The target was a ferrous iron transporter FeoA-like domain-containing protein from Bacillota.

Target sequence: MVQPWNLAALGEGESGYVISVSTHPALKHRLEDLGLIPGTRVTCMARSPAGDPCAYLIRGALIALRQADAREIALRPAQEWRG

Starting nanobody, numbered sequentially along the chain: EVQLVESGGGLVQPGGSLTLSCAASGSTFDIFTMAWYRQAPGKKRELVAGILVGGKRFYMDSVKGRFTISRDNAKNSVYLQMNSLRAEDTAVYYCAAILFSDLTNLYWGQGTLVTVSS

Predicted starting complex, target first:
Amino acid sequence: MVQPWNLAALGEGESGYVISVSTHPALKHRLEDLGLIPGTRVTCMARSPAGDPCAYLIRGALIALRQADAREIALRPAQEWRG
Amino acid sequence: EVQLVESGGGLVQPGGSLTLSCAASGSTFDIFTMAWYRQAPGKKRELVAGILVGGKRFYMDSVKGRFTISRDNAKNSVYLQMNSLRAEDTAVYYCAAILFSDLTNLYWGQGTLVTVSS
């Protein structure tokens, strides 16, 4: 099985599909309310040059996350996994 | 906590220009990612542009090259310069403030109406 990517691994303009959200419960609940659930496509819209925060688009909703929290969101890359 | 007030909306002719402003009060403005959204009649609210804490800007394809987002942290304000306006840009425009890694407090303004019409 390929090691899951996480949201922090997306570069600008890249997308992935959510496998799981393992952030602390309050954040997890809010993300799920925005539609960040397994199977949902998420796109990195911008990355801060200093590292934090990064902006992500989830079903039309823009969120900003610290990389520490983004690492807790497992993704499968949208790009070809053979590559 | 932050309160957001949009201004600068109005009636403008196709091809015209308009500058929207969003003034923030309350919490530390400079830790928010700021964005503009819009909602046309009968449509879902959609992202238009955003600007990160450090000033990195991004745009949806429908407005790229025509709109410019900017921020002035000293004035707790974010701006949307809209050029080459089209009828499809008609919408209520909303300013949004996004607090990173703690989404319990996503903030919206009341909106400002932009009408592009002859």

All structures and binding effects described here, however plausible, were computed rather than measured.

## Variant 1: T104Q

The CDR3 substitution T104Q left the ranking essentially unchanged. Threonine had only grazed Arg30 on a target helix, whereas the longer glutamine lay against it. The closer contact brought no predicted benefit, and the starting nanobody remained the working design.

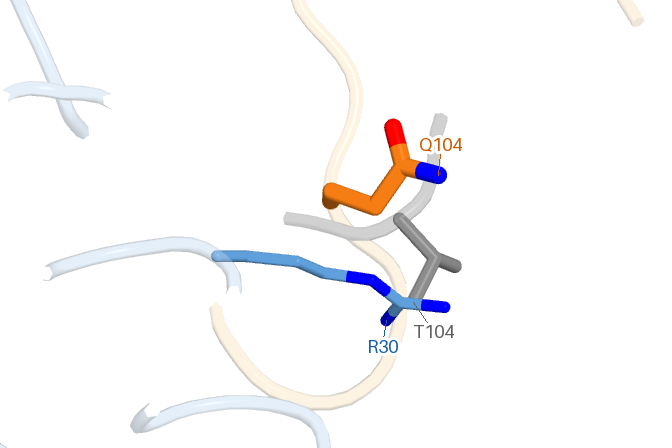
T104Q beside target Arg30, with the old side chain in gray, the new one in orange and the target residue in blue. Dashes in these pictures mark polar contacts in a single prediction; the text goes by what most predictions agree on, which may be fewer bonds.

## Variant 2: L103F

With L103F in CDR3, the nanobody was about as likely to bind, by the model. Phenylalanine exchanged leucine's hydrophobic contacts with target Leu27 and Leu31 for one with Arg30, and binder Val53 lost touch with target Pro53. Leucine was retained.

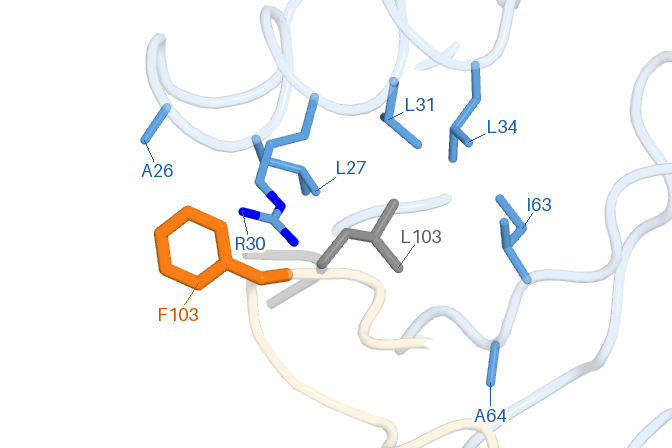
L103F among target residues including Leu27, Arg30 and Leu31.

## Variant 3: F58V

The predicted effect of F58V, in CDR2, was neutral, and it was not adopted. The aromatic ring had spanned target strand residues Met45, Ala46, Ala55 and Leu62, of which valine reached only Met45. Binder Leu52 and Val53 also lost target Ser48 and Pro53, respectively, while binder Lys56 gained Ala46. The contacts did not explain why these losses were tolerated.

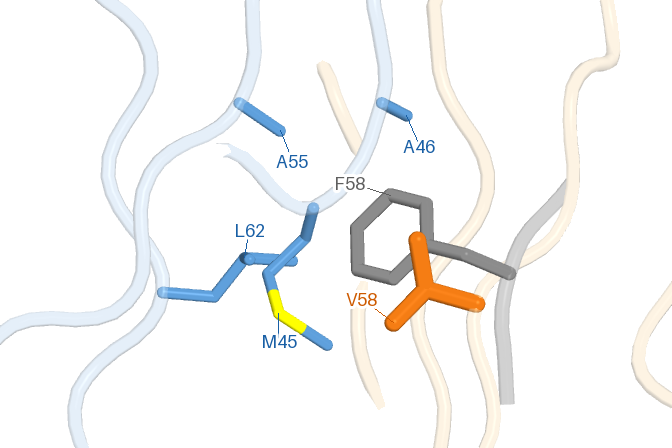
F58V with target Met45, Ala46, Ala55 and Leu62.

## Variant 4: S101D

S101D in CDR3 ranked level with the working design. Serine's hydrogen bond to target Asp69 gave way to a salt bridge between the new carboxylate and target Arg66. One polar interaction may have offset the other, and serine stayed.

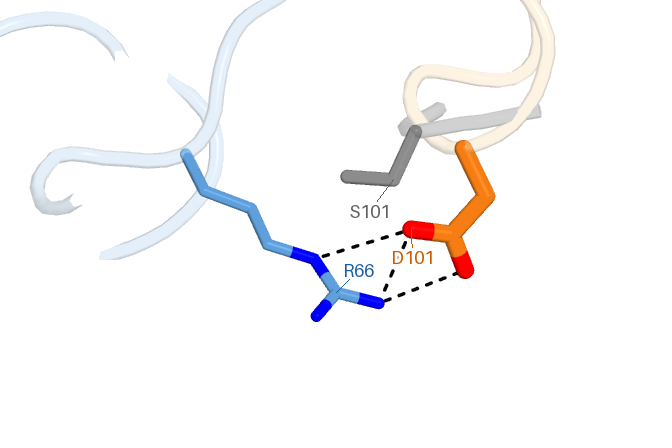
S101D near target Arg66, with the old binder superimposed on the new pose.

## Variant 5: L103W

L103W made no appreciable difference to predicted binding and was set aside. Tryptophan met target Leu34 and Ile63 in place of Leu27 and Leu31. Together with L103F, this suggested that the surface could accommodate hydrophobic side chains of several sizes without rewarding extra bulk.

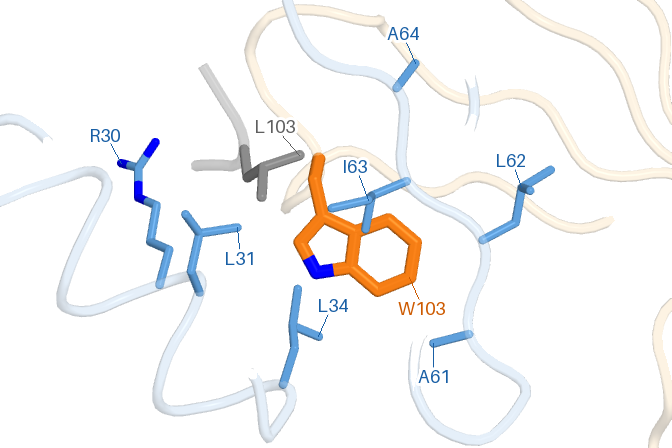
L103W among target residues including Leu31, Leu34 and Ile63.

## Variant 6: F100S

The CDR3 substitution F100S ranked better and entered the working design. Phenylalanine had rested against target Pro53, Ala64 and Arg66. Serine kept the Pro53 and Ala64 contacts and hydrogen-bonded to the Arg66 backbone, while binder Leu103 gained contact with target Arg30. A small polar side chain probably suited the accessible backbone at the end of this target strand better than a bulky ring did.

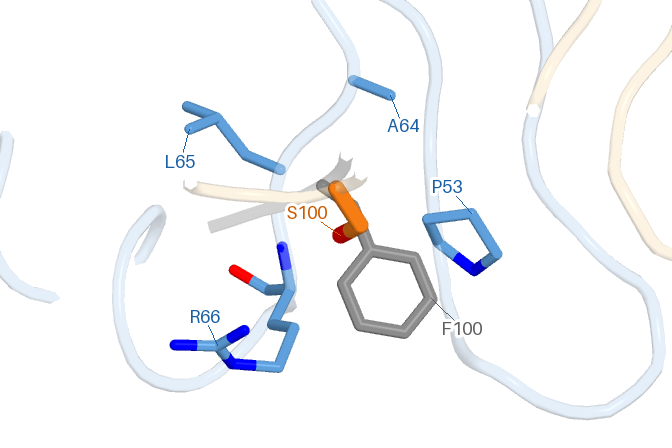
F100S with target Pro53, Ala64, Leu65 and Arg66.

## Variant 7: L99S

Adding L99S in CDR3 had a neutral predicted effect, and it was not kept. Leucine had only brushed target Ala64, and serine found no stable partner. Binder Ser101 lost its hydrogen bonds to target Ala64, Arg66 and Asp69, a loss that the ranking did not reflect.

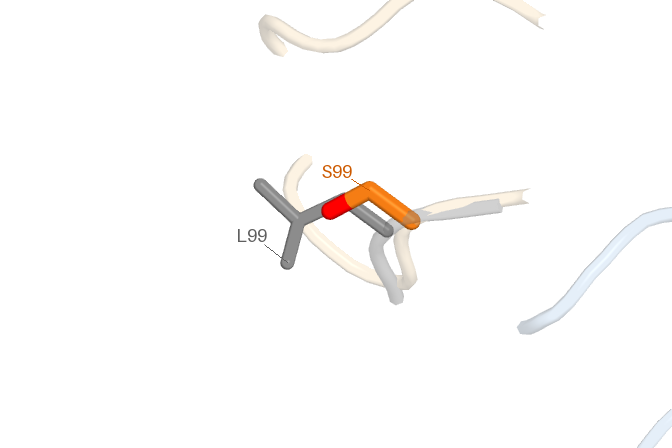
L99S, with no target residue near enough to be drawn.

## Variant 8: D30S

By the model, D30S in CDR1 left the nanobody neither more nor less likely to bind. Neither aspartate nor serine made a persistent contact with the target, consistent with a position outside the interface. The working design kept aspartate.

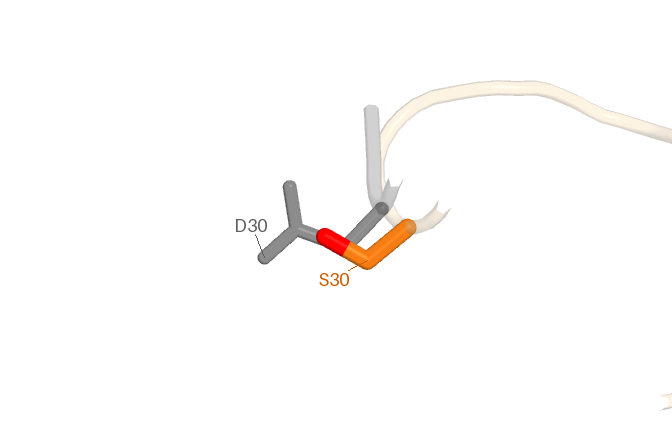
D30S, with no target residue close enough to show.

## Variant 9: S101L

The predicted effect of S101L was negative, so serine was retained. In the working design, Ser101 formed a main-chain hydrogen bond with target Ala64 and further hydrogen bonds to the Arg66 backbone and Asp69. Leucine merely leaned against Arg66, and binder Val53 and Leu103 lost target Pro53 and Arg30, respectively. Because the same hydrogen bonds had vanished without penalty in variant 7, and aspartate had been tolerated here earlier, the cost may have come from placing nonpolar bulk in a polar site.

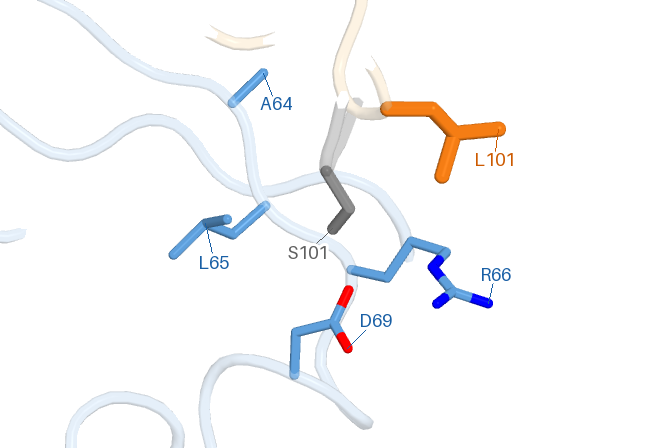
S101L with target Ala64, Leu65, Arg66 and Asp69.

## Variant 10: K56N

K56N in CDR2 ranked worse and was dropped. Lysine had formed a salt bridge with Glu12 in a target loop. The shorter, neutral asparagine hydrogen-bonded to Glu12 and to the backbone of target Arg47, which apparently did not make up for the lost charge pairing.

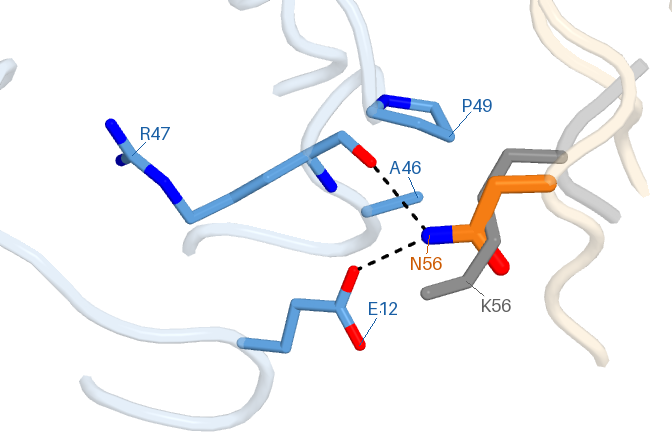
K56N with target Glu12, Ala46, Arg47 and Pro49.

## Variant 11: T33V

The CDR1 substitution T33V made the nanobody far more likely to bind, by the model, and joined F100S in the working design. Threonine had made only marginal contact with target Pro53 and Ala64, whereas valine, with a methyl group in place of the hydroxyl, settled against both.

The CDR3 contacts shifted as well. Binder Ile98 gained target Ala64, and binder Leu99 gained Pro53. Binder Ser100 traded its packing against Pro53 and Ala64 for a main-chain hydrogen bond with Ala64, while binder Leu103 lost target Leu31. A better match to this nonpolar patch may have helped CDR3 pair with the target strand.

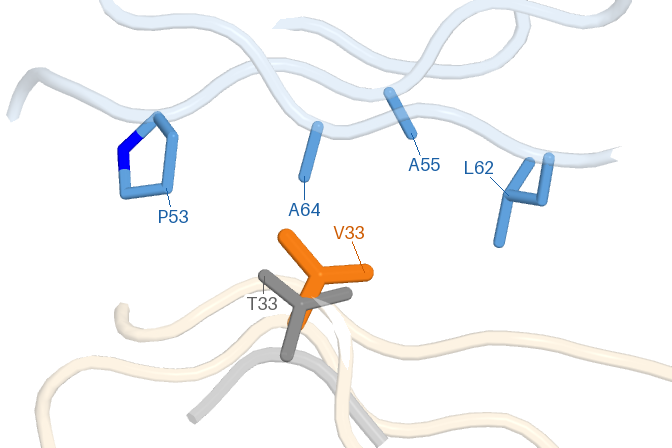
T33V with target Pro53, Ala55, Leu62 and Ala64.

## Variant 12: R57T

The ranking was about the same after R57T in CDR2, which was not carried forward. Although the position lay between the binder's interface residues Lys56 and Phe58, neither arginine nor threonine engaged the target consistently.

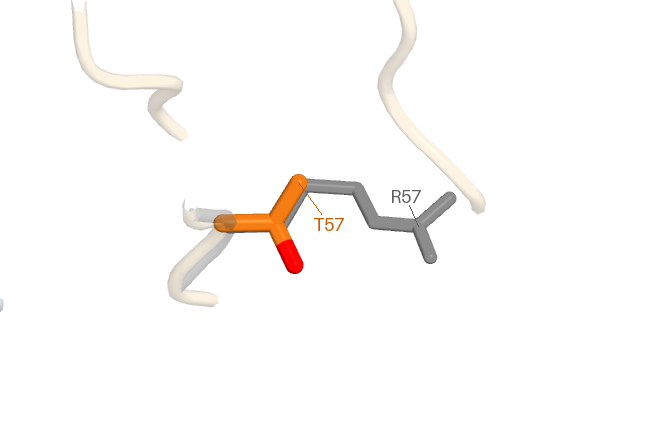
R57T, with no target residue within drawing range.

## Variant 13: F58L

F58L ranked far worse, and phenylalanine stayed. Leucine preserved the contacts with target Met45, Ala46 and Leu62 but did not reach Ala55. Binder Leu52 also lost target Arg47 and Cys54, and binder Leu99 lost Pro53. Removal of the ring could not alone explain the result, since valine had been tolerated in the starting nanobody. Leucine's shape may have fitted poorly, or the interface may have become more dependent on phenylalanine after F100S and T33V.

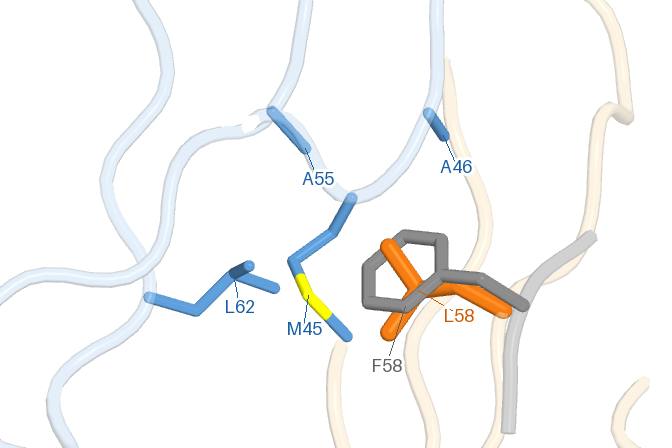
F58L with target Met45, Ala46, Ala55 and Leu62.

## Variant 14: L99S

With Val33 now in the binder, L99S had a negative predicted effect and was discarded. Leucine had come to rest on target Pro53, whereas serine only skimmed Ala64. Binder Ser100 lost its hydrogen bonds to Ala64 and returned to packing against Pro53 and Ala64. Binder Ile98 lost target Leu62, and binder Leu103 regained Leu31. This partly reversed the changes seen with T33V, suggesting that Leu99 had acquired a supporting role since variant 7.

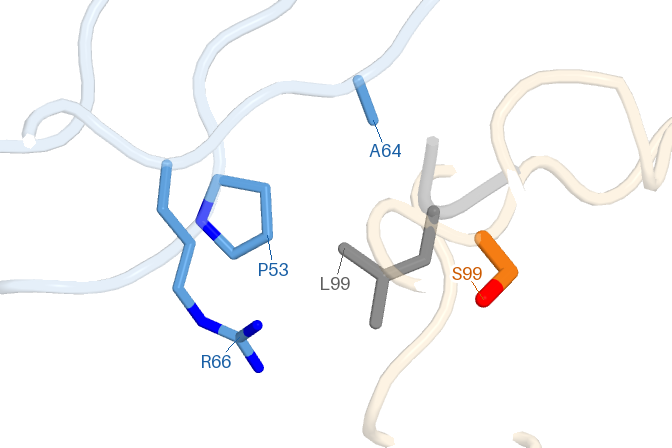
L99S with target Pro53, Ala64 and Arg66.

## Variant 15: D30S

Repeated on the working design containing Val33, D30S left the nanobody less likely to bind, by the model, and was not adopted. Again, neither side chain held a lasting contact with the target. Binder Ser101 lost its contact with target Leu65, but this offered no clear explanation for the decline.

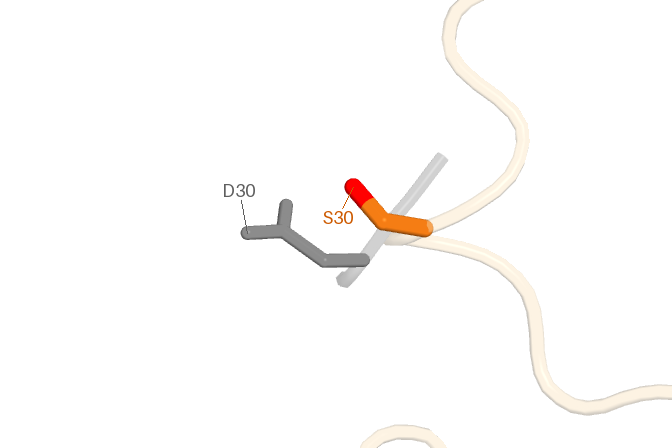
D30S, with no target residue lying close enough to appear.

## Variant 16: L52T

The predicted effect of L52T in CDR2 was strongly negative, and leucine was kept. It had nestled among target Ala46, Arg47, Ser48, Cys54 and Ala55, whereas threonine made only glancing contact with Ala46 and Ser48. Binder Ile98 and Leu99 lost target Leu62 and Pro53, respectively, and binder Ser100 lost its main-chain pairing with Ala64. The shorter, more polar side chain probably underfilled the site and loosened CDR3 in turn.

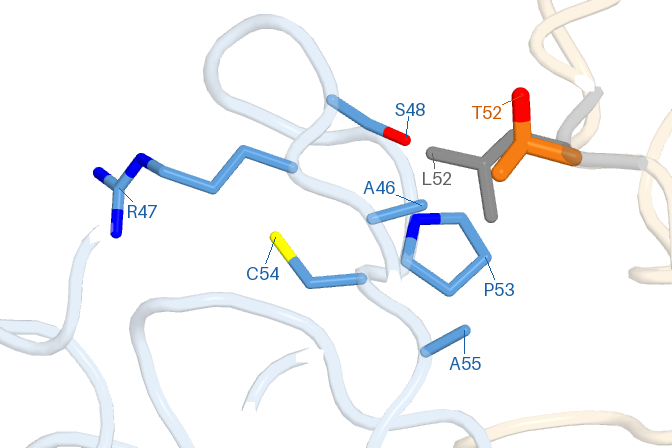
L52T with target Ala46, Arg47, Ser48, Pro53, Cys54 and Ala55.

## Final design

The best design carried T33V and F100S and ranked far better than the starting nanobody. Its interface was predicted with moderate confidence.

Final sequence: EVQLVESGGGLVQPGGSLTLSCAASGSTFDIFVMAWYRQAPGKKRELVAGILVGGKRFYMDSVKGRFTISRDNAKNSVYLQMNSLRAEDTAVYYCAAILSSDLTNLYWGQGTLVTVSS

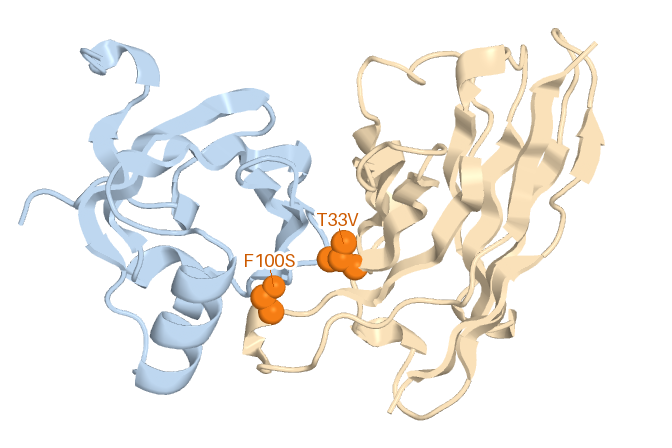
The final complex, with the target in pale blue, the binder in pale orange and the T33V and F100S side chains as orange spheres.

## What the predictions favored

The predictions favored hydrophobic coverage of the target's strands and adjoining loop. Binder Val33 covered target Pro53 and Ala64, Leu52 filled the site around target Ala46 and Ala55, and Phe58 bridged target Met45 and Leu62. Binder Leu47, Val53, Ile98 and Leu99 extended this surface, and Leu103 met the target helix, where larger aromatic residues had brought no gain.

Polar groups were favored where they had partners. Small serines at binder positions 100 and 101 hydrogen-bonded to the target backbone at Ala64, with Ser101 also reaching Arg66 and Asp69, and a positive charge at binder position 56 paired with target Glu12. The final model also linked binder Tyr37 to the target Leu62 backbone and binder Asp102 to target Arg66, although neither position was varied.

The predictions disfavored bulky nonpolar residues at binder positions 100 and 101, threonine at 33 or 52, and asparagine at 56. Once Val33 and Ser100 were both present, they also disfavored leucine at 58 and serine at 30 or 99, so tolerance of a substitution in one design did not ensure tolerance in the next.